# Shaping an antibody Fv against an Rrf2 family regulator

The target is an Rrf2 family transcriptional regulator from Lachnospiraceae, possibly just one domain of it. Its site combines two helical stretches with neighbouring loops and strands.

Target sequence: MIDSQKSAIGHEKSAIYIMKSTIAQQKYNEPSKANILKVYDVIEKNQIFGTRKIAEILDCSPSTARAVMTKLRDMEVVKAVNGKGKGKYVFID

Starting Fv: VH: EVKLVESGGGLVQPGGSLSLSCAASGFTFSEYSMTWVRQPPGKALEWLALIKREESGETTEYSASVKGRFTISRDNSQSILYLQMNALRAEDSATYYCTRVVPVVFALDYWGQGTTLTVSS VL: DIQMTQSPASLSVSVGETVTITCRATKNIIILLAWYQQKQGRSPQLLVYAANILADGVPSRFSGSGSGTQFSLRINSLQSEDFGNYYCQHSFNNIWTFGGGTKLEIK

Predicted starting complex, target first:
Amino acid sequence: MIDSQKSAIGHEKSAIYIMKSTIAQQKYNEPSKANILKVYDVIEKNQIFGTRKIAEILDCSPSTARAVMTKLRDMEVVKAVNGKGKGKYVFID
Amino acid sequence: EVKLVESGGGLVQPGGSLSLSCAASGFTFSEYSMTWVRQPPGKALEWLALIKREESGETTEYSASVKGRFTISRDNSQSILYLQMNALRAEDSATYYCTRVVPVVFALDYWGQGTTLTVSS
Amino acid sequence: DIQMTQSPASLSVSVGETVTITCRATKNIIILLAWYQQKQGRSPQLLVYAANILADGVPSRFSGSGSGTQFSLRINSLQSEDFGNYYCQHSFNNIWTFGGGTKLEIK
Repeated sequence: MIDSQKSAIGHEKSAIYIMKSTIAQQKYNEPSKANILKVYDVIEKNQIFGTRKIAEILDCSPSTARAVMTKLRDMEVVKAVNGKGKGKYVFID
Repeated sequence: EVKLVESGGGLVQPGGSLSLSCAASGFTFSEYSMTWVRQPPGKALEWLALIKREESGETTEYSASVKGRFTISRDNSQSILYLQMNALRAEDSATYYCTRVVPVVFALDYWGQGTTLTVSS
Repeated sequence: DIQMTQSPASLSVSVGETVTITCRATKNIIILLAWYQQKQGRSPQLLVYAANILADGVPSRFSGSGSGTQFSLRINSLQSEDFGNYYCQHSFNNIWTFGGGTKLEIK
């Protein structure tokens, strides 16, 4: 994994690689980090999403999906999308 | 043009208090987390405190060196960042910088000119 | 807690030379490492973030590299305006840690 990242750093040091690094640097437990990473991997670049989509991706309870969204907001990797109703976000590019 | 302008520095006796402010302009202040960083004369940079952006709940974090003595806060309507400093000590003498946090990467992309605090008997 | 060890502490070089400054972290920080330049009497300025991405307006003679625990800032063809102090920085769990700095002086 690190070696493939090294070979790609100059070319593919994209927002995706940076975002994955940011998730890995959080003091969340490993299940929470895995859930966050899965949501990031599934959600497309400009896709607007809310907690319902998180619950669908993770096959989890609404309360777990809300906790994931709170973590995404806390680590500053999403921004709110005004005019789409409350609770709608997009990943910061 | 992004601008950060600190003010409120001066001379204080040990045990005293002082409040710093930082006027922000040229960007939507409430969308950014903000920090204070200080630099004693001739020494390295030291991070002091963080306050998160509005969407992240404006929660705070402090370095061990100032926790319990300093309080960071913000007024998003006026675009002002504050640092309340209590129980000041000689080692708090430094230039204090207001800085803006880049989302995702957590680098500090804009810095004010600094305001100087001297704590002496 | 992550500590950042920066070396050398000072460096005396001539205009036109190539300089490398290093920063070592006590834990794997992957690529979230930034570099700052502080000219005498001035505020710090962001040079590099995410290990190797230049901030806007930074000359291409600056480059960053590294991942994991070892990082470098390289300055090719040093100019007179490049003298000053350089700091590396990382953040983990909303705590920022700076290296001790490198003073770059005219020889």

All structures and binding effects described here are computed, and none has been measured. Numbering is sequential along each chain. Binder residues carry VH or VL, and unprefixed residues belong to the target.

Initially, VH CDR-H2 meets R73, D74, E76, V78 and Y89, while CDR-H3 reaches T22, V77 and I92. VL covers the stretch from K13 to K27. Each variant is compared with the template, the best design so far. Because edits come in groups, explanations are inferences.

## 1. What does VH P103→L + VL I31→W + VL N93→P do?

Prediction: The combination is predicted to be strongly deleterious. In the template, these positions touch I92, the K13/Y17/I18 patch and K27, respectively. The variant cannot be placed reliably, so contacts offer no explanation.

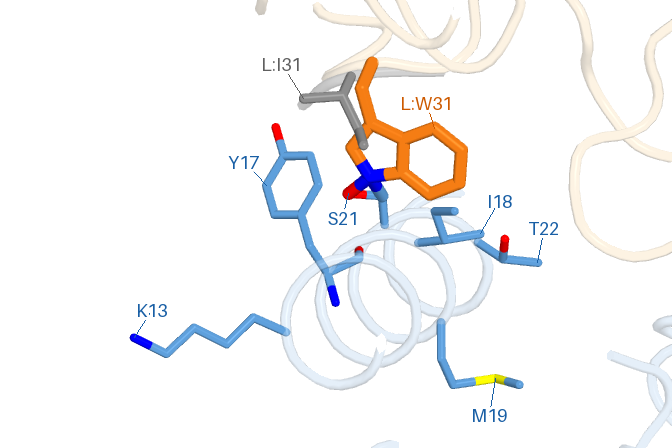
VL I31→W near K13, Y17 and I18, with the old side chain gray, the new one orange and target residues blue. Each close-up shows one of several predicted models, with close polar atoms joined by dashes; some don't hold up in repeat predictions, and the text doesn't count them.

## 2. How does VH S33→N + VH F106→L + VL F92→R fare?

Prediction: It is expected to reduce affinity. VH N33 still hydrogen-bonds to E76, but VL R92 only grazes Q25, where phenylalanine offered a flat packing surface. VH L106 loses faint contacts with T22 and M75. The pose shifts, breaking the salt bridge from VH E55 to R73.

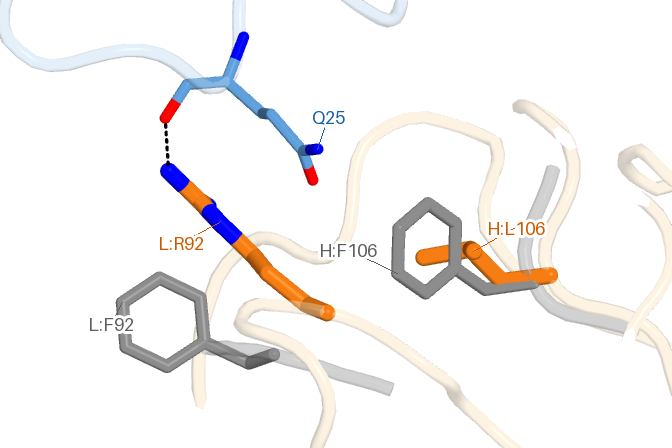
VL F92→R + VH F106→L with Q25, the old binder overlaid on the new pose.

## 3. What follows from VL N28→D + VL N93→S?

Prediction: These edits are predicted to be damaging. VL S93 keeps the K27 contact, but VL D28 loses a light touch on Q25, and VL H90 stops resting against that glutamine. Thinner coverage of Q25 may be the cost.

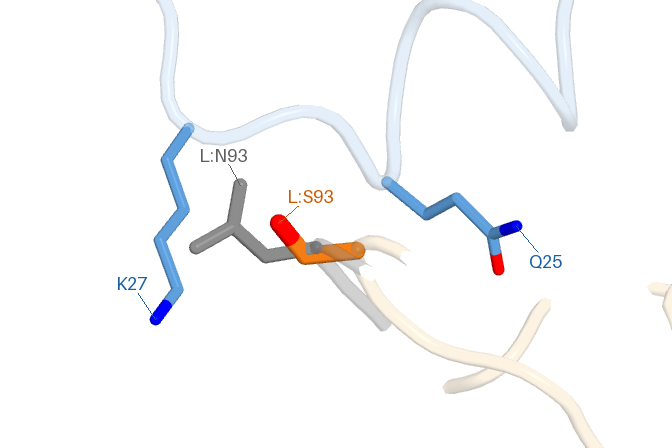
VL N93→S beside Q25 and K27.

## 4. What is the effect of VH V104→G + VH F106→H + VH L108→F?

Prediction: Affinity is expected to fall sharply. VH G104 keeps the backbone hydrogen bond to T22 and adds one with E76, but has no side chain to cover V77 and I92. Lost packing and a floppier loop could contribute. VH H106 only brushes the target, and VH position 108 stays clear of it.

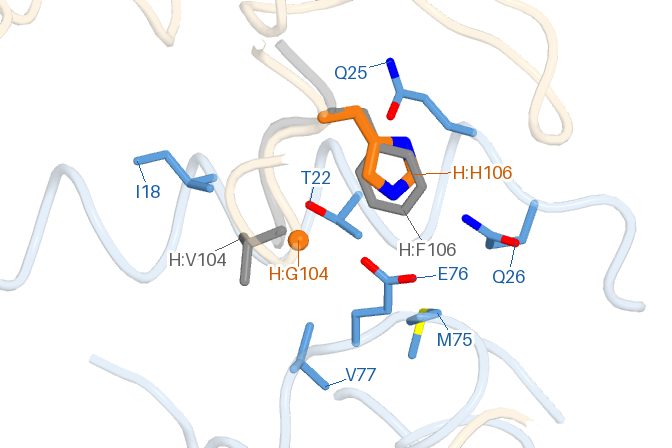
VH V104→G + VH F106→H near T22, M75, E76 and V77.

## 5. What happens with VH S33→P + VL H90→N?

Prediction: The pair is predicted to be highly damaging. Proline lacks serine's hydroxyl, so the CDR-H1 hydrogen bond to E76 becomes simple packing. VL N90 leaves Q25. VH R53 gains a salt bridge to E76 but releases the R73 backbone, apparently a poor exchange.

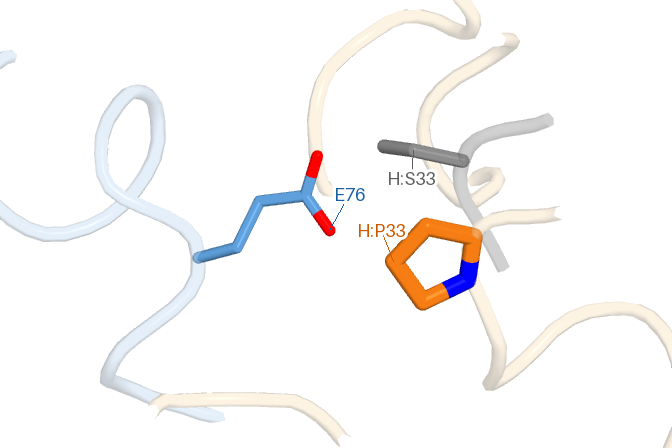
VH S33→P beside E76.

## 6. What does VH E55→D + VH V104→A do?

Prediction: This pair is predicted to be beneficial and becomes the template. The shorter VH D55 retains the R73 salt bridge and Y89 hydrogen bond. VH A104 gives up I92 but keeps T22 and V77, and adds a backbone hydrogen bond with E76. Glycine made that bond too, but alanine's methyl may allow a close approach while preserving some packing.

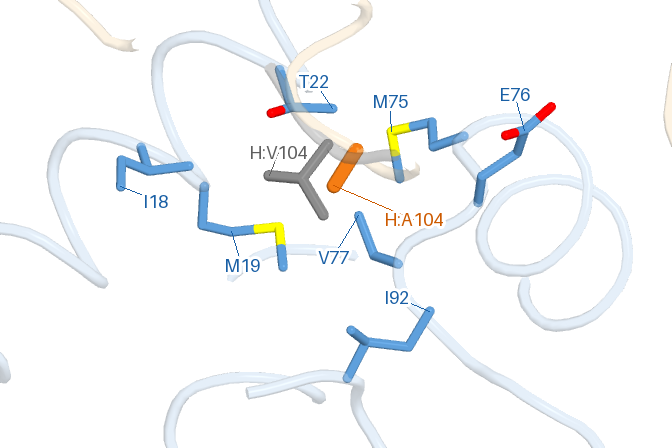
VH V104→A near T22, E76, V77 and I92.

## 7. How does VH V101→A + VH P103→F + VH F106→R fare?

Prediction: These CDR-H3 edits are expected to enhance affinity and are carried forward. VH F103 lays its ring against M75 and E76, which VH F106 previously covered. The long, polar VH R106 hydrogen-bonds to the Q25 backbone, and VL I29 gains bonds to S21 and Q25. VH A101 drops a faint E76 contact. The gains seem to outweigh VH A104 losing E76 and V77.

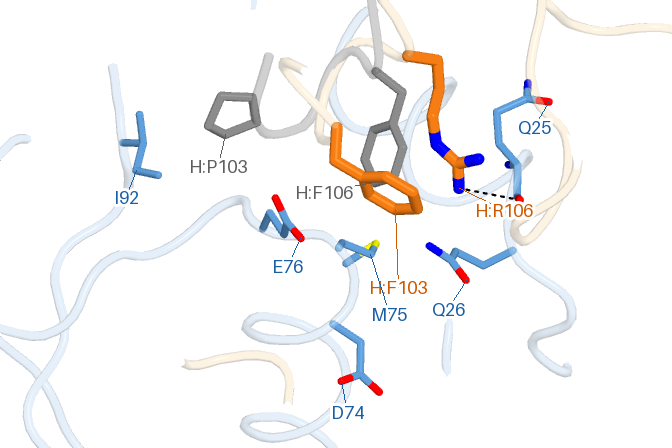
VH F106→R + VH P103→F near Q25, M75 and E76.

## 8. What follows from VH D55→E + VL N93→Q?

Prediction: A large loss of affinity is expected. Each side chain grows by one methylene. VH E55 keeps its R73 and Y89 bonds, but VL Q93, though still touching K27, loses a backbone bond with Q25. VH R106 and VL I29 also release Q25, suggesting trouble at that end of the site.

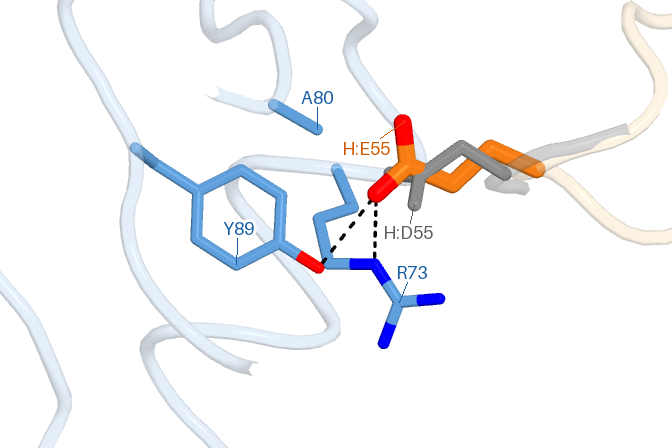
VH D55→E beside R73 and Y89.

## 9. What is the effect of VH S56→N + VH F103→L?

Prediction: It is predicted to be strongly deleterious. VH N56 adds hydrogen bonds to D74 and E76, yet the salt bridges from VH K52 to E76 and VH D55 to R73 break. VH L103 loses M75. The new bonds appear not to compensate for a disturbed CDR-H2 network and reduced packing.

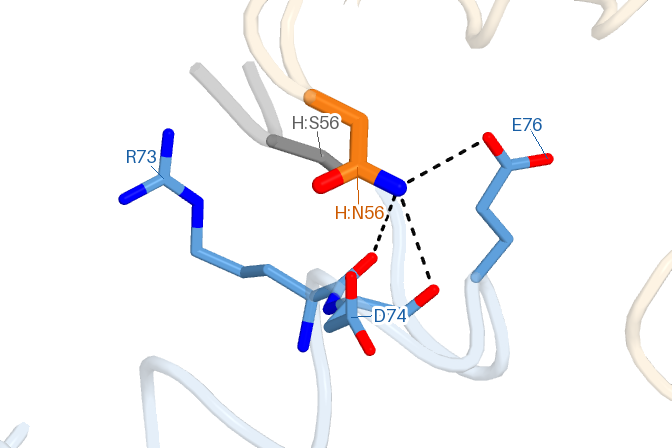
VH S56→N beside R73, D74 and E76.

## 10. What happens with VH S33→M + VL I30→F + VL S91→G?

Prediction: The variant is predicted to be severely damaging. Methionine removes the hydroxyl that bonds to E76. The other edits alter residues lying against Y17 and S21, and near Q25. No dependable pose emerges, so the cause remains open.

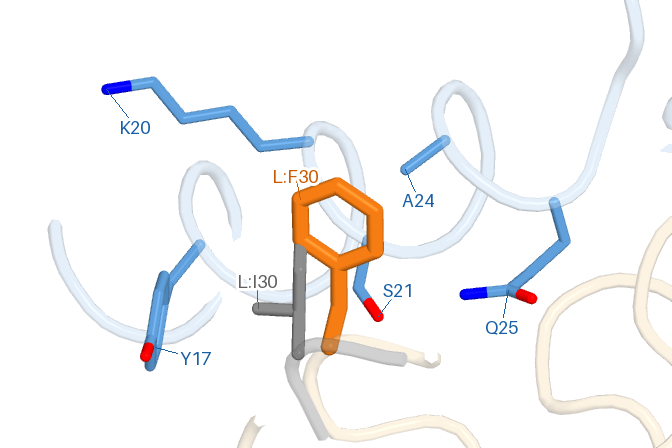
VL I30→F near Y17, S21 and Q25, the variant overlaid on the earlier design's pose.

## 11. What does VH S33→V + VL S91→T do?

Prediction: Expected affinity drops steeply. VL T91 gains a hydrogen bond to Q25, but the nonpolar VH V33 can only lean against E76. The pose shifts, and the VH K52 and VH D55 salt bridges break, suggesting that serine helps position VH.

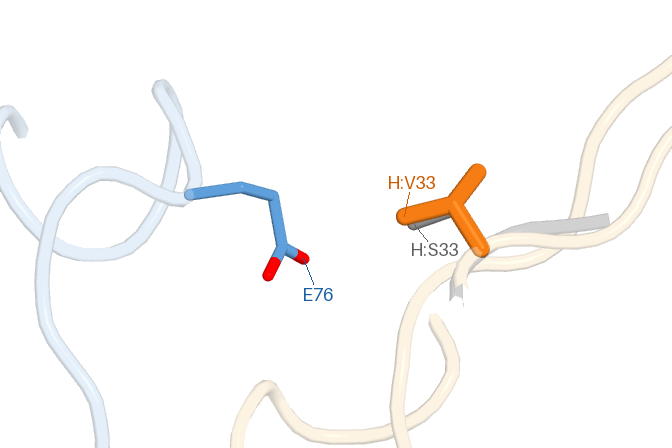
VH S33→V beside E76, the old binder overlaid on the new pose.

## 12. How does VH F103→L + VH A104→P fare?

Prediction: Together they are predicted to be highly deleterious. VH P104 keeps the T22 bond and adds packing with E76 and V77, but VH L103 again misses M75. The links from VH K52 to E76 and VH R106 to Q25 also go. A smaller side chain or a stiffer loop could be responsible.

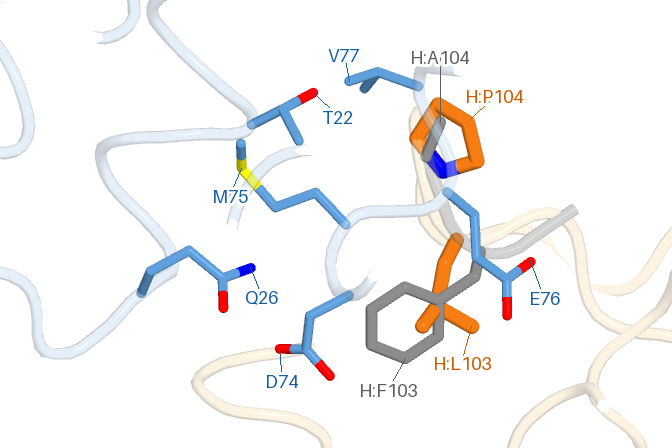
VH A104→P + VH F103→L near T22, M75, E76 and V77.

## 13. What follows from VH S33→K + VL S91→P + VL F92→W?

Prediction: The set is expected to reduce affinity greatly. VH K33 forms a salt bridge with E76, but the pose shifts and the VH K52 and VH D55 bridges vanish, so the added charge may merely displace an existing partner. VL P91 leaves Q25, while VL W92 keeps Q25 but loses K27.

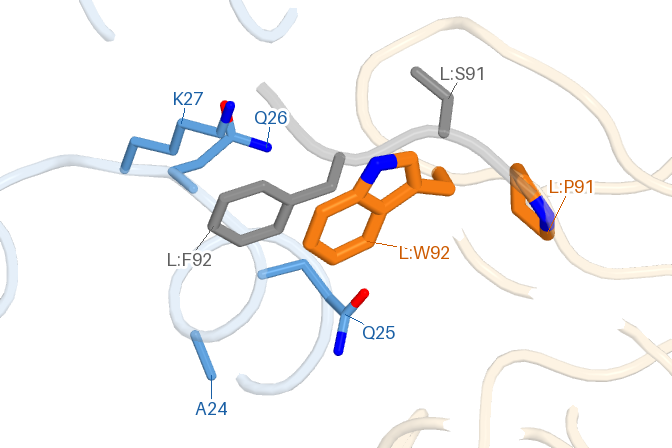
VL F92→W + VL S91→P near Q25 and K27.

## 14. What is the effect of VH R53→Q + VH R106→Q?

Prediction: It is predicted to be very damaging. VH Q53 still touches E76 but loses the hydrogen bonds to the R73 and V78 backbones. VH Q106 likewise trades its Q25 bond for packing. Glutamine, shorter and uncharged, may lack the reach these bonds require.

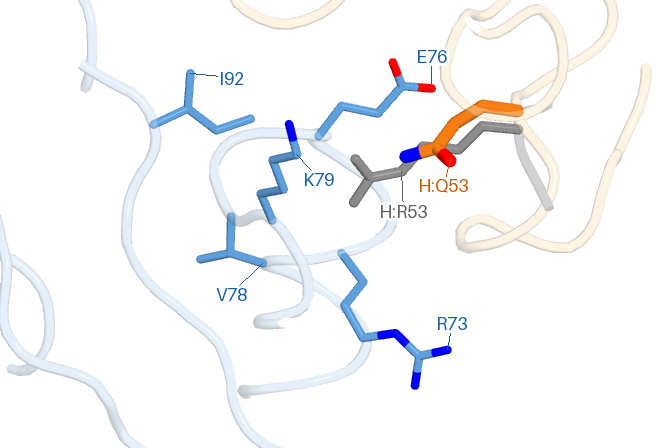
VH R53→Q near R73, E76 and V78.

## 15. What happens with VH A107→Y + VL I30→Y?

Prediction: The pair is predicted to be advantageous and becomes the template. VL Y30 spreads its ring along the helix over S21, A24 and Q25, where isoleucine touched Y17 and S21. VH Y107 makes no lasting target contact, so any contribution is probably indirect. VH A104 regains V77 and VH V105 meets I18, although VH F103 loses M75 and VH R106 loses its Q25 bond.

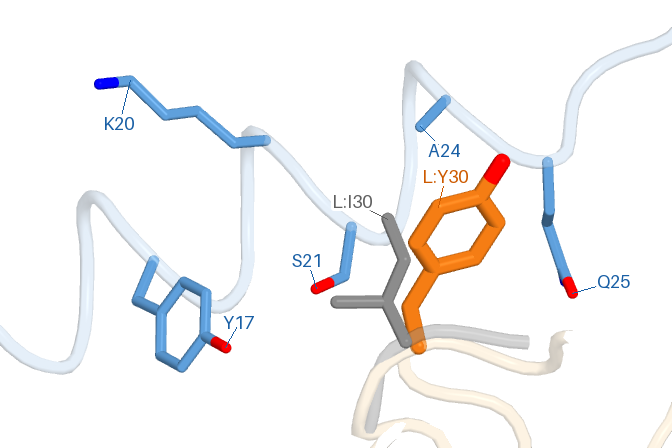
VL I30→Y near Y17, S21, A24 and Q25.

## 16. What does VH A104→F + VL Y30→I do?

Prediction: These edits are predicted to be deleterious. VH F104 adds packing with E76 and I92, but VL I30 retreats from A24 and Q25, and VL L32 and VL S91 lose Q25 too. This fits a benefit from tyrosine, though the bulkier VH residue may also cost something.

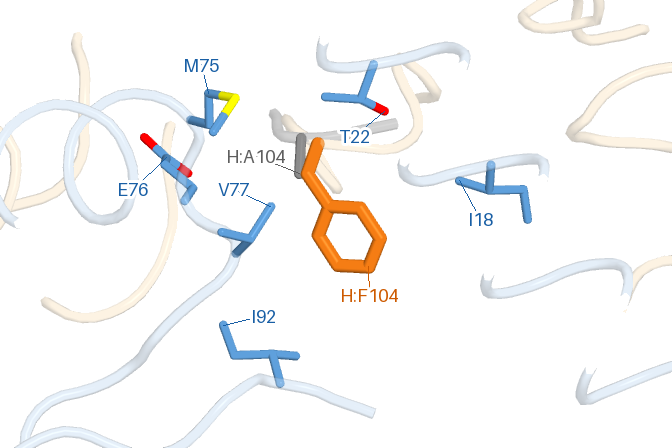
VH A104→F near T22, E76, V77 and I92.

## 17. How does VH A101→V + VH R106→K + VL F92→Y fare?

Prediction: Affinity is expected to decline sharply. VH V101 stays off the target, VH K106 loses faint contacts with Q25 and Q26, and VL Y92 still covers Q25. These small changes hardly explain the result, but VH K52 and VH S56 both leave E76, hinting at an indirect disturbance.

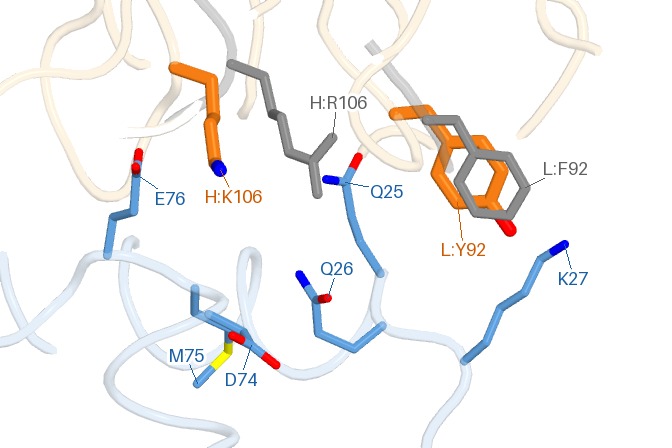
VH R106→K + VL F92→Y near Q25, Q26 and K27.

## 18. What follows from VH R53→Y + VL F92→E?

Prediction: The variant is predicted to be damaging. VH Y53 preserves the bonds to the R73 and V78 backbones, and VL E92 still touches Q25. However, VH D55 loses its R73 salt bridge and Y89 hydrogen bond, and VH S56 releases R73. The ring may be displacing its CDR-H2 neighbours.

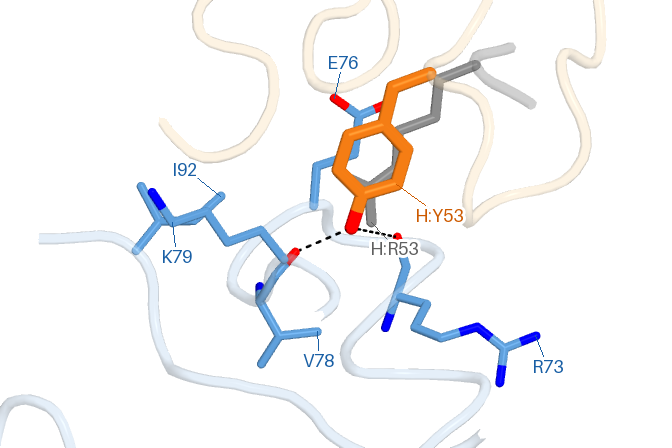
VH R53→Y near R73, E76 and V78.

## What this target wants from a binder

Variant 15 is the best design overall, with a confidently modelled interface and a large predicted gain over the start. It carries VH E55→D + VH V101→A + VH P103→F + VH V104→A + VH F106→R + VH A107→Y + VL I30→Y.

Final Fv: VH: EVKLVESGGGLVQPGGSLSLSCAASGFTFSEYSMTWVRQPPGKALEWLALIKREDSGETTEYSASVKGRFTISRDNSQSILYLQMNALRAEDSATYYCTRAVFAVRYLDYWGQGTTLTVSS VL: DIQMTQSPASLSVSVGETVTITCRATKNIYILLAWYQQKQGRSPQLLVYAANILADGVPSRFSGSGSGTQFSLRINSLQSEDFGNYYCQHSFNNIWTFGGGTKLEIK

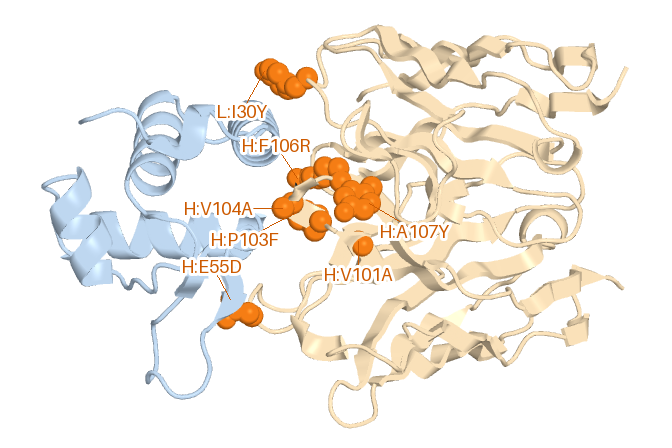
The final complex, with the target pale blue, the binder pale orange and side chains that differ from the start as orange spheres.

Around R73 and E76, the predictions favor an intact polar network. The small hydroxyl of VH S33 and the positive charge of VH K52 engage E76. The long VH R53 reaches the R73 and V78 backbones, the acidic VH D55 holds R73 and Y89, and the small VH S56 bonds to the R73 backbone.

In CDR-H3, they favor an aromatic VH F103 against E76 and a compact VH A104 beside T22 and V77. Along the helix, they favor aliphatic side chains at VH V105, VL I31 and VL A50 over I18, and the ring of VL Y30 across S21, A24 and Q25. VL L32, VL H90, VL S91 and VL F92 surround Q25 with packing and hydrogen bonds, while VL N93 meets K27.

Although no edit was tested alone, the predictions argue against replacing VH S33 or VH R53, putting leucine at VH position 103, or uncovering Q25. They also caution against gaining a new contact at the expense of the established bonds to R73 and E76.